User: Which surface of this Stylonemataceae thioredoxin does my nanobody cover?

Target: MQVNDCSFKTEIINSDTLVLVSFWAPWCMPCKMLVPIWEDIYKEYSEIIKIIKINTDFNPTTTMEYNIKSIPTLIFFKKGKLLTRITGAIPKSTIIQIIKEFL

Starting nanobody: QVQLAETGGGLVQPGGARTLSCAASESLSIDTLMGWYRQAPGKPRELVAEIDSRGRTQYGDSLKGRFTISRDNAANTVNLQMNNLAPEDTALYYCNAADFSRLPDKEYWGQGTQVTVSS

Predicted complex (target, then binder):
């Protein structure tokens, strides 16, 4: 699902599931390292979680609202509430651990 | 189904110049990164240049200053101007278009166009 500054809050509020939001940019090398990890997580969890990617180059309002200082940054939401956030080249096992904690 | 068509390859003398062109068969999203990669025999594929829909560019480490990427969003094309070519630039050059803004990923590759710099 394509999500931007106009639709972001609606996508977070309207979701009954755990929502993983990745702030990224196409040129960002650590973000590119996460691409296969996101594919693996999508294959396993797509029926029970929602994954949203926000390109910080084209979504400045959302990027500023969450005070994104570096990318990649992953923020977890459930029922519109921010649960936790992590920054940097995040291992797959860490992402899965957080998923399981908040399911 | 997006198809990428590369043109502009061929044989060139050292110090020469070449422009590679790549046309996408249909419009690409605003989040799509377009670019060029290359692969010489026995070496891994490496980034040459990439450009987003707003014209922001990134170049491979040793290629800055000799190569220039440009993009025409209306024509769905990306061009790579290569100057001062040397034998080490001999490679198969691939056009790439990647949209990692949602899952599953959307990534497309051209078949490649050969650039050969005579020694």
């Amino acid at each position: 699902m394509q999500v931007n500054d106009c639709s972001f809050k609606t996508e977070i509020i309207n979701s009954d599931t755990l929502v993983l939001v990745s702030f990224w940019a196409p040129w960002c090398m650590p973000c590119k390292m996460l691409v296969p990890i996101w594919e693996d997580i999508y294959k396993e969890y797509s029926e029970i979680i929602k994954i949203i990617k926000i390109n910080t180059d084209f979504n400045p309002t959302t990027t500023m609202e969450y005070n994104i200082k570096s990318i990649p940054t992953l923020i977890f939401f459930k029922k519109g509430k921010l649960l936790t956030r992590i920054t940097g080249a995040i291992p797959k096992s860490t992402i899965i651990q957080i998923i399981k904690e908040f399911l | 189904q997006v198809q990428l068509a590369e043109t502009g390859g061929g044989l060139v003398q050292p110090g020469g110049a070449r422009t590679l062109s790549c046309a996408a068969s249909e419009s690409l999203s605003i989040d799509t990164l377009m670019g060029w990669y290359r692969q010489a025999p026995g070496k891994p594929r490496e980034l040459v240049a990439e450009i987003d829909s707003r014209g922001r560019t990134q170049y491979g480490d040793s290629l800055k200053g000799r190569f220039t990427i440009s993009r025409d969003n209306a024509a769905n094309t990306v061009n790579l101007q290569m100057n001062n070519l040397a034998p080490e630039d001999t490679a198969l050059y691939y056009c790439n278009a990647a949209d990692f803004s949602r899952l599953p990923d959307k990534e497309y590759w051209g078949q490649g166009t050969q650039v050969t710099v005579s020694s």

Expert: It covers a largely hydrophobic patch around the target's W24, V35, W38 and Y42, bordered by charged K32, E39 and K53, and extends to loops bearing W27, D57 and F58. CDR3 lies on the patch, while CDR1 and CDR2 reach the loops. Numbering is sequential along each chain, with no antibody scheme. All structures and outcomes here are computed, not measured.

User: Would E50→K, R54→Y and S101→D hurt the binder's grip? Its E50 forms a salt bridge with target K32, R54 rests on F58, and S101 touches W24 and hydrogen-bonds to Q2.

Expert: Yes, predicted binding is far weaker, and no reliable pose emerges. Lysine facing K32 probably turns attraction into repulsion, though any of the three substitutions could contribute.

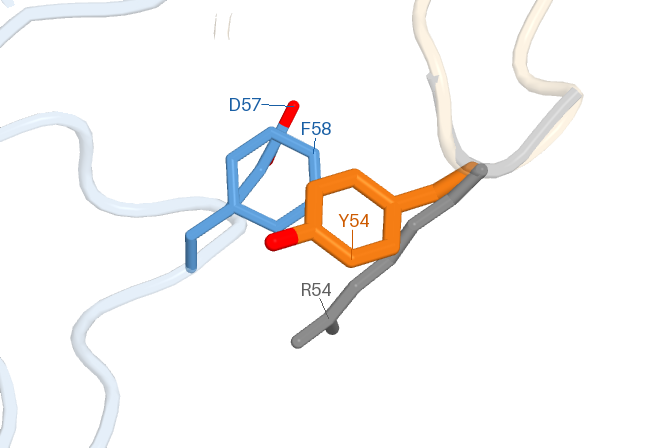
R54→Y near target D57 and F58, overlaid on the earlier pose, with the old side chain gray, the new one orange and target residues blue. Each close-up shows one of several predicted models, with close polar atoms joined by dashes; a bond that most other predictions lack is treated as absent in the text.

User: Does E50→V with L103→F strengthen or weaken the complex? Binder E50 pairs with K32, and L103 in CDR3 nestles among target W38, E39, Y42, I51 and K53.

Expert: It greatly weakens the modelled complex, leaving the binder's position uncertain. Valine cannot make the salt bridge, and phenylalanine may be too bulky for leucine's pocket.

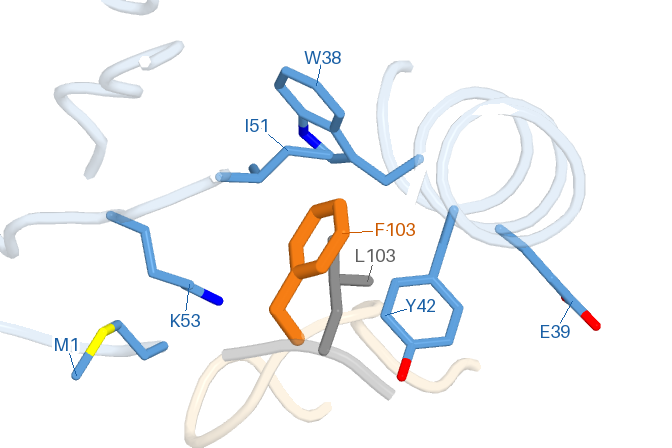
L103→F among target W38, E39, Y42, I51 and K53.

User: True or false: D52→S with L103→F would favor binding. Binder D52 sits near the like charge of target D57, and L103 occupies that pocket.

Expert: False; it is predicted to strongly disfavor binding, with no dependable pose. Removing a repulsion ought to help, so suspicion falls on the phenylalanine shared with the previous trial.

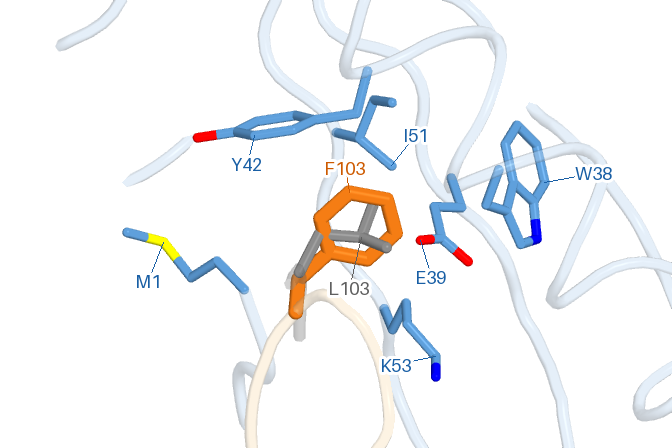
L103→F beside target M1, W38, E39, Y42, I51 and K53.

User: True or false: M34→L with R54→S would boost affinity. In CDR1, M34 has no lasting target contact; in CDR2, R54 leans on target F58.

Expert: True, predicted affinity goes up, and both substitutions enter the best design so far. L34 also lacks a steady contact, and S54 only grazes F58, so these contacts don't explain the gain. A smaller residue at 54 or altered internal packing at 34 might help the loops settle.

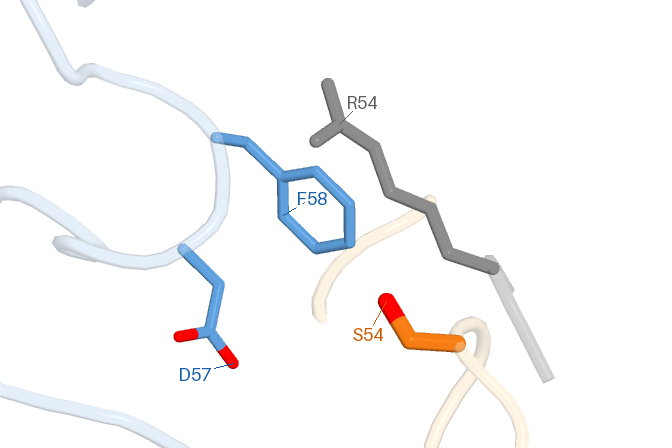
R54→S near target D57 and F58.

User: Is binding enhanced by F100→Y with D105→P? In CDR3, F100 lies against target W24 and V35, with a backbone hydrogen bond to K53. D105 forms a salt bridge with K53 and, despite their like charges, touches E39 and makes a backbone hydrogen bond to it.

Expert: No, computed binding is greatly diminished, and the pose is unresolved. Proline has neither a charge nor a backbone NH, so it plausibly breaks both of D105's polar links. The tyrosine cannot be judged separately here.

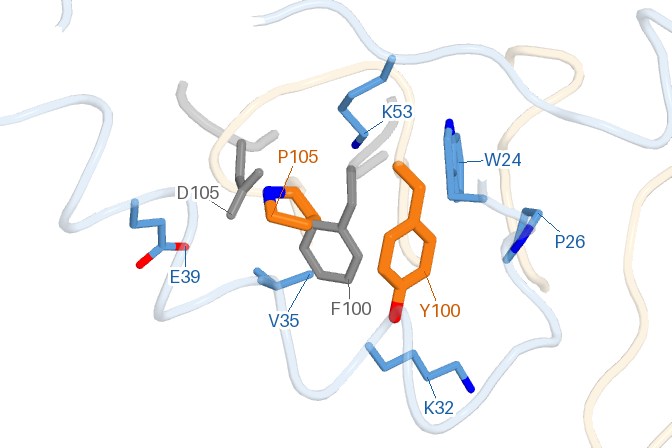
F100→Y and D105→P near target W24, V35, E39 and K53.

User: R56→S with D105→R would impair recognition. True? Binder R56 contacts target W27 and pairs with D57, while D105 pairs with K53.

Expert: True, recognition is predicted to suffer severely, with no trustworthy placement. Both salt bridges would go, and arginine at 105 would probably repel K53.

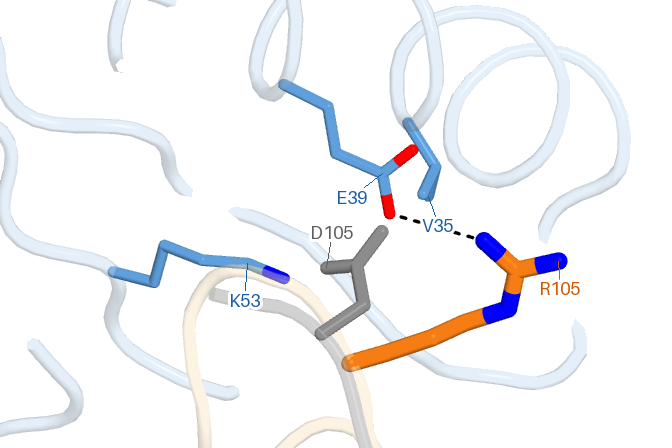
D105→R near target V35, E39 and K53.

User: Would D52→A, Q58→N and F100→Y hurt the grip? Binder D52 is near target D57, Q58 hydrogen-bonds to W27's backbone, and F100 covers W24 and V35.

Expert: No, the predicted grip improves, and all three join the best design so far. N58 and Y100 preserve their predecessors' contacts, and A52 brushes P26 and W27. Binder S53 now meets F58, and S54 touches and hydrogen-bonds to D57. Removing the negative charge may let CDR2 settle against D57, although no substitution is isolated.

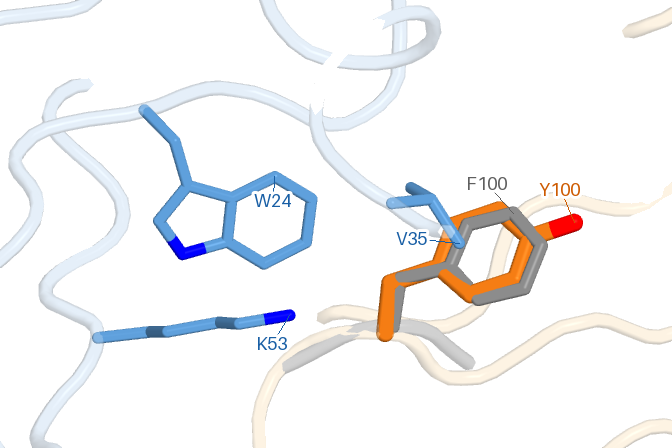
F100→Y beside target W24, V35 and K53.

User: Do A98→V, D105→P and K106→E strengthen or weaken the complex? In CDR3, D105 links to target E39 and K53; the others make no regular contact.

Expert: They weaken it sharply in the prediction, and no clear pose remains. Proline again seems a likely cause, while the other two could disturb the loop's shape.

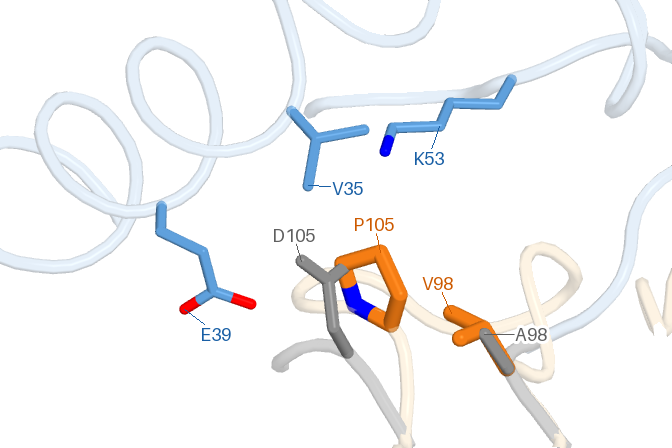
D105→P and A98→V overlaid on the earlier pose, with target V35, E39 and K53.

User: True or false: D31→F, S101→G and L103→F would favor binding. In CDR1, D31 hydrogen-bonds to target Q2 and N55. Both it and binder S101 touch W24, and L103 fills its pocket.

Expert: False; expected binding is much poorer, without a credible pose. Phenylalanine cannot replace D31's hydrogen bonds, glycine may loosen CDR3, and the pocket may again be crowded.

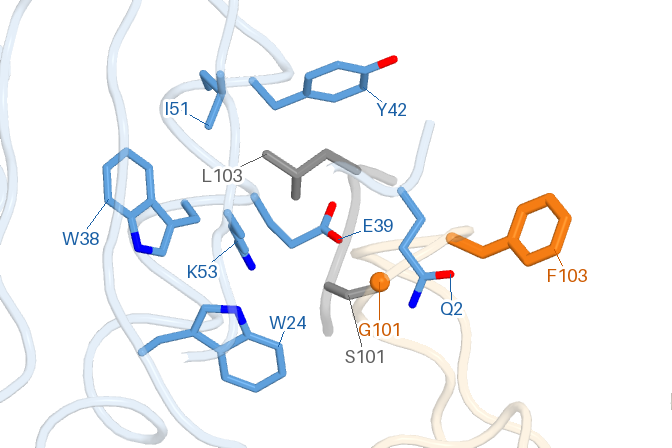
L103→F and S101→G overlaid on the earlier pose, near target Q2, W24, W38 and Y42.

User: True or false: S53→Y, R56→N and L103→V would boost affinity. Binder S53 touches target F58, R56 rests on W27, and L103 reaches I51 and K53 in the pocket.

Expert: False; predicted affinity goes down. Y53 still meets F58, N56 adds a hydrogen bond to W27, and binder L33 and Y100 gain contact with K32. However, V103 keeps only W38, E39 and Y42, D105 loses its salt bridge and its packing against E39, and S54 fits less closely against D57. Valine may be too short to seat CDR3, though the CDR2 changes could also matter.

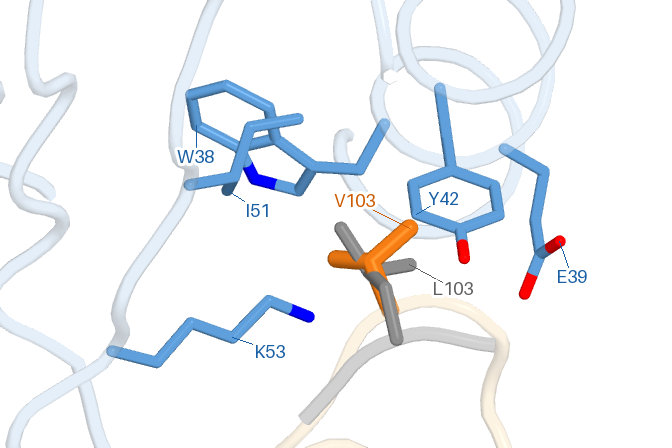
L103→V among target W38, E39, Y42, I51 and K53.

User: Is binding enhanced by S54→R, N58→R and Y100→F? Binder S54 hydrogen-bonds to target D57, N58 does so to W27's backbone, and Y100 covers W24 and V35.

Expert: No, modelled binding is much diminished, with no settled pose. R54 and F100 both fit in the starting design, so the long arginine replacing N58 is a reasonable suspect, perhaps compounded by losing serine's hydrogen bond.

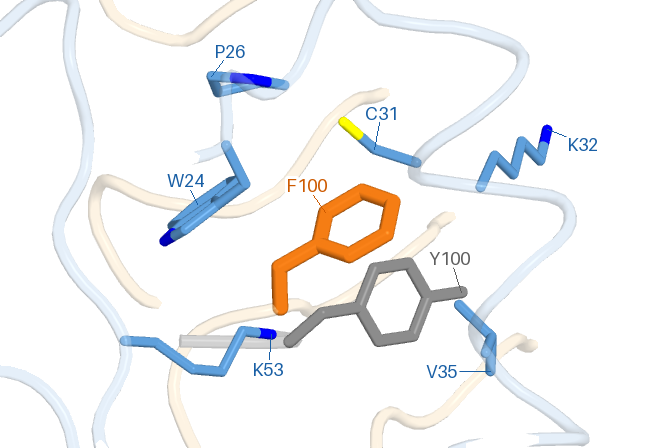
Y100→F near target W24, P26, K32, V35 and K53.

User: T57→S with A98→V would impair recognition. True? Neither binder residue, in CDR2 and CDR3 respectively, consistently touches the target.

Expert: True, predicted recognition is badly impaired, and the binder cannot be placed reliably. Contacts offer no explanation. Valine's branched side chain might distort the base of CDR3, but T57→S is not cleared.

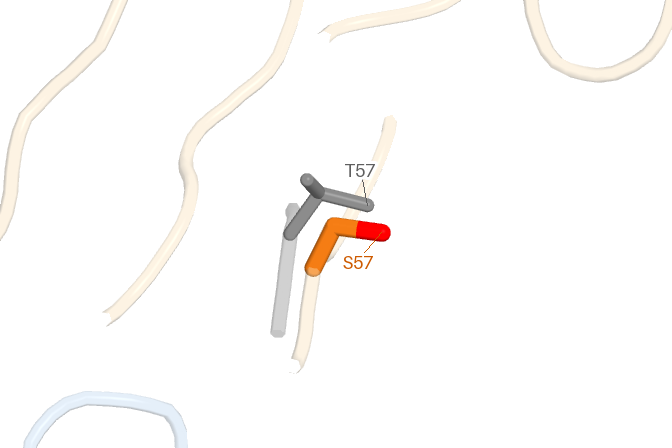
T57→S, with no target residue close enough to draw.

User: Would A98→V with R102→P hurt the grip? Binder A98 has no stable contact, and R102 lies against target M1.

Expert: Yes, computed binding weakens greatly. V98 gains no steady contact, and P102 only skims K53. Binder Y100 picks up P26 and P104 picks up E39, but D31 loses its bond to Q2, S101 leaves W24, and L103 leaves I51. These scattered changes suggest that CDR3 shifts.

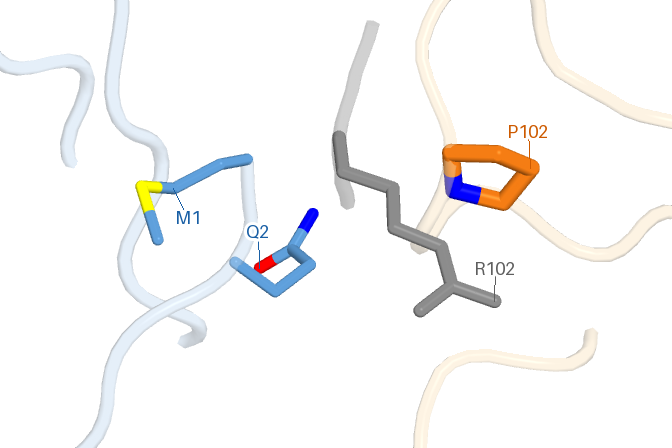
R102→P near target M1 and Q2.

User: Does A98→V with D105→P strengthen or weaken the complex? Of these binder residues, only D105 engages the target, at E39 and K53.

Expert: It severely weakens the predicted complex, and no convincing pose appears. This pair is therefore damaging even without K106→E, possibly by reshaping CDR3 while removing its salt bridge.

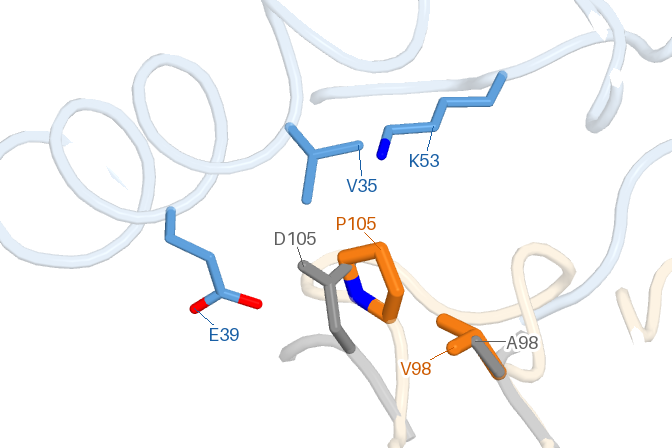
D105→P and A98→V placed on the earlier pose, with target V35, E39 and K53.

User: True or false: S53→H with Y100→L would favor binding. Binder S53 touches target F58, and Y100 lies across W24 and V35.

Expert: False; the prediction heavily disfavors binding and leaves the pose in doubt. Leucine may be a poor replacement for a flat ring against W24, though histidine could also crowd F58.

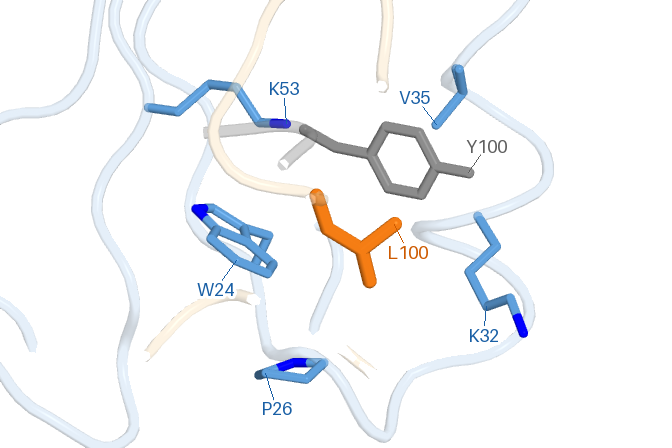
Y100→L near target W24, P26, K32, V35 and K53.

User: True or false: D105→P with K106→E would boost affinity. Binder D105 holds target E39 and K53, while K106 has no persistent partner there.

Expert: False; expected affinity falls steeply, with no well-defined pose. Every trial containing P105 fares this way whatever accompanies it, which points to the proline without isolating it.

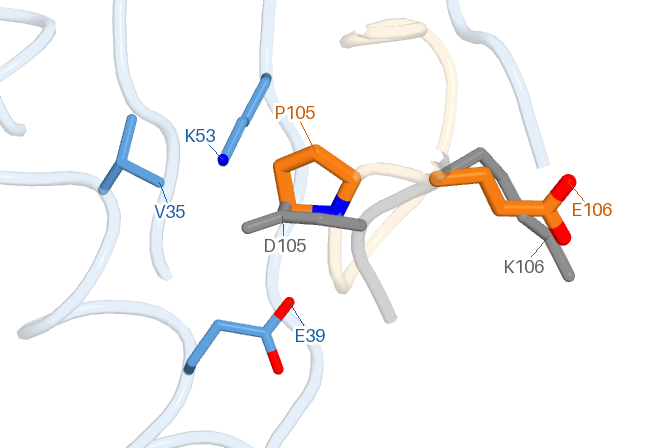
D105→P and K106→E overlaid on the earlier pose, near target V35, E39 and K53.

User: Is binding enhanced by R102→P with K106→E? Binder R102 touches target M1, and K106 makes no regular contact.

Expert: No, predicted binding is diminished. P102 grazes K53, and E106 finds no steady partner. New binder contacts, S54 with F58, Y100 with K32 and D105 with V35, apparently cannot offset P104 leaving Y42 and D105 losing its salt bridge and E39 packing. The drop is smaller than when P102 accompanies V98, consistent with that valine being costly.

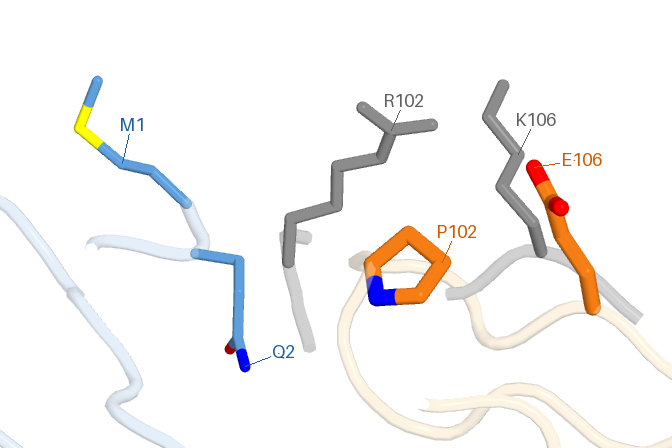
R102→P and K106→E, with target M1 and Q2.

User: S29→L with L103→F would impair recognition. True? In CDR1, S29 just brushes target Q2, while binder L103 sits in the pocket by W38 and Y42.

Expert: True, modelled recognition is greatly impaired, and the pose is unreliable. Every F103 variant does far worse, supporting a pocket too tight for the ring, although L29 may contribute.

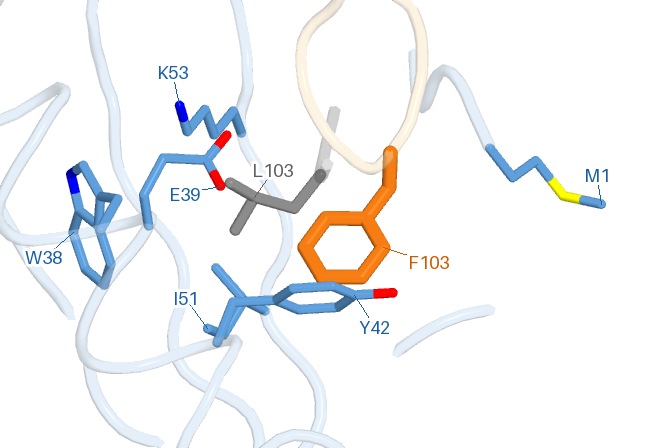
L103→F overlaid on the earlier pose, among target W38, E39, Y42, I51 and K53.

User: Which design is best overall, and what does this target want from a binder?

Expert: The best carries M34→L, D52→A, R54→S, Q58→N and F100→Y. Its predicted binding is far better than the start's, with moderate confidence in the interface.

Its sequence: QVQLAETGGGLVQPGGARTLSCAASESLSIDTLLGWYRQAPGKPRELVAEIASSGRTNYGDSLKGRFTISRDNAANTVNLQMNNLAPEDTALYYCNAADYSRLPDKEYWGQGTQVTVSS

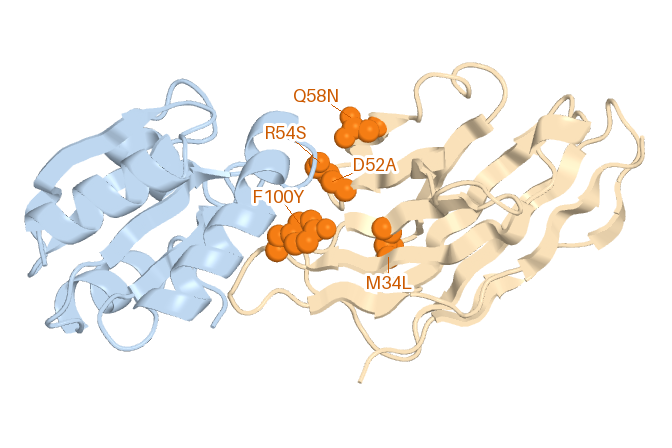
The whole final complex, with the target pale blue, the binder pale orange and side chains that differ from the start as orange spheres.

Because substitutions come in groups, preferences at single positions are inferences. In CDR3, the predictions favor an aromatic ring at 100 against target W24 and V35, leucine at 103 spanning the pocket from W38 and Y42 to I51, and aspartate at 105 pairing with K53. Binder R102 and P104 add contacts with M1 and Y42.

In CDR2, they favor small, uncharged residues at 52 to 54 beside target D57 and F58, glutamate at 50 facing K32, and R56 and N58 against W27. In CDR1, the best design keeps D31's hydrogen bonds to Q2 and N55, with hydrophobic I30 and L33 on F58 and P26.

The predictions disfavor designs with phenylalanine or valine at binder position 103, proline at 102 or 105, or positive charges facing target K32 and K53. They also disfavor those with valine at 98, suggesting that a residue can matter to a binding loop without touching the target.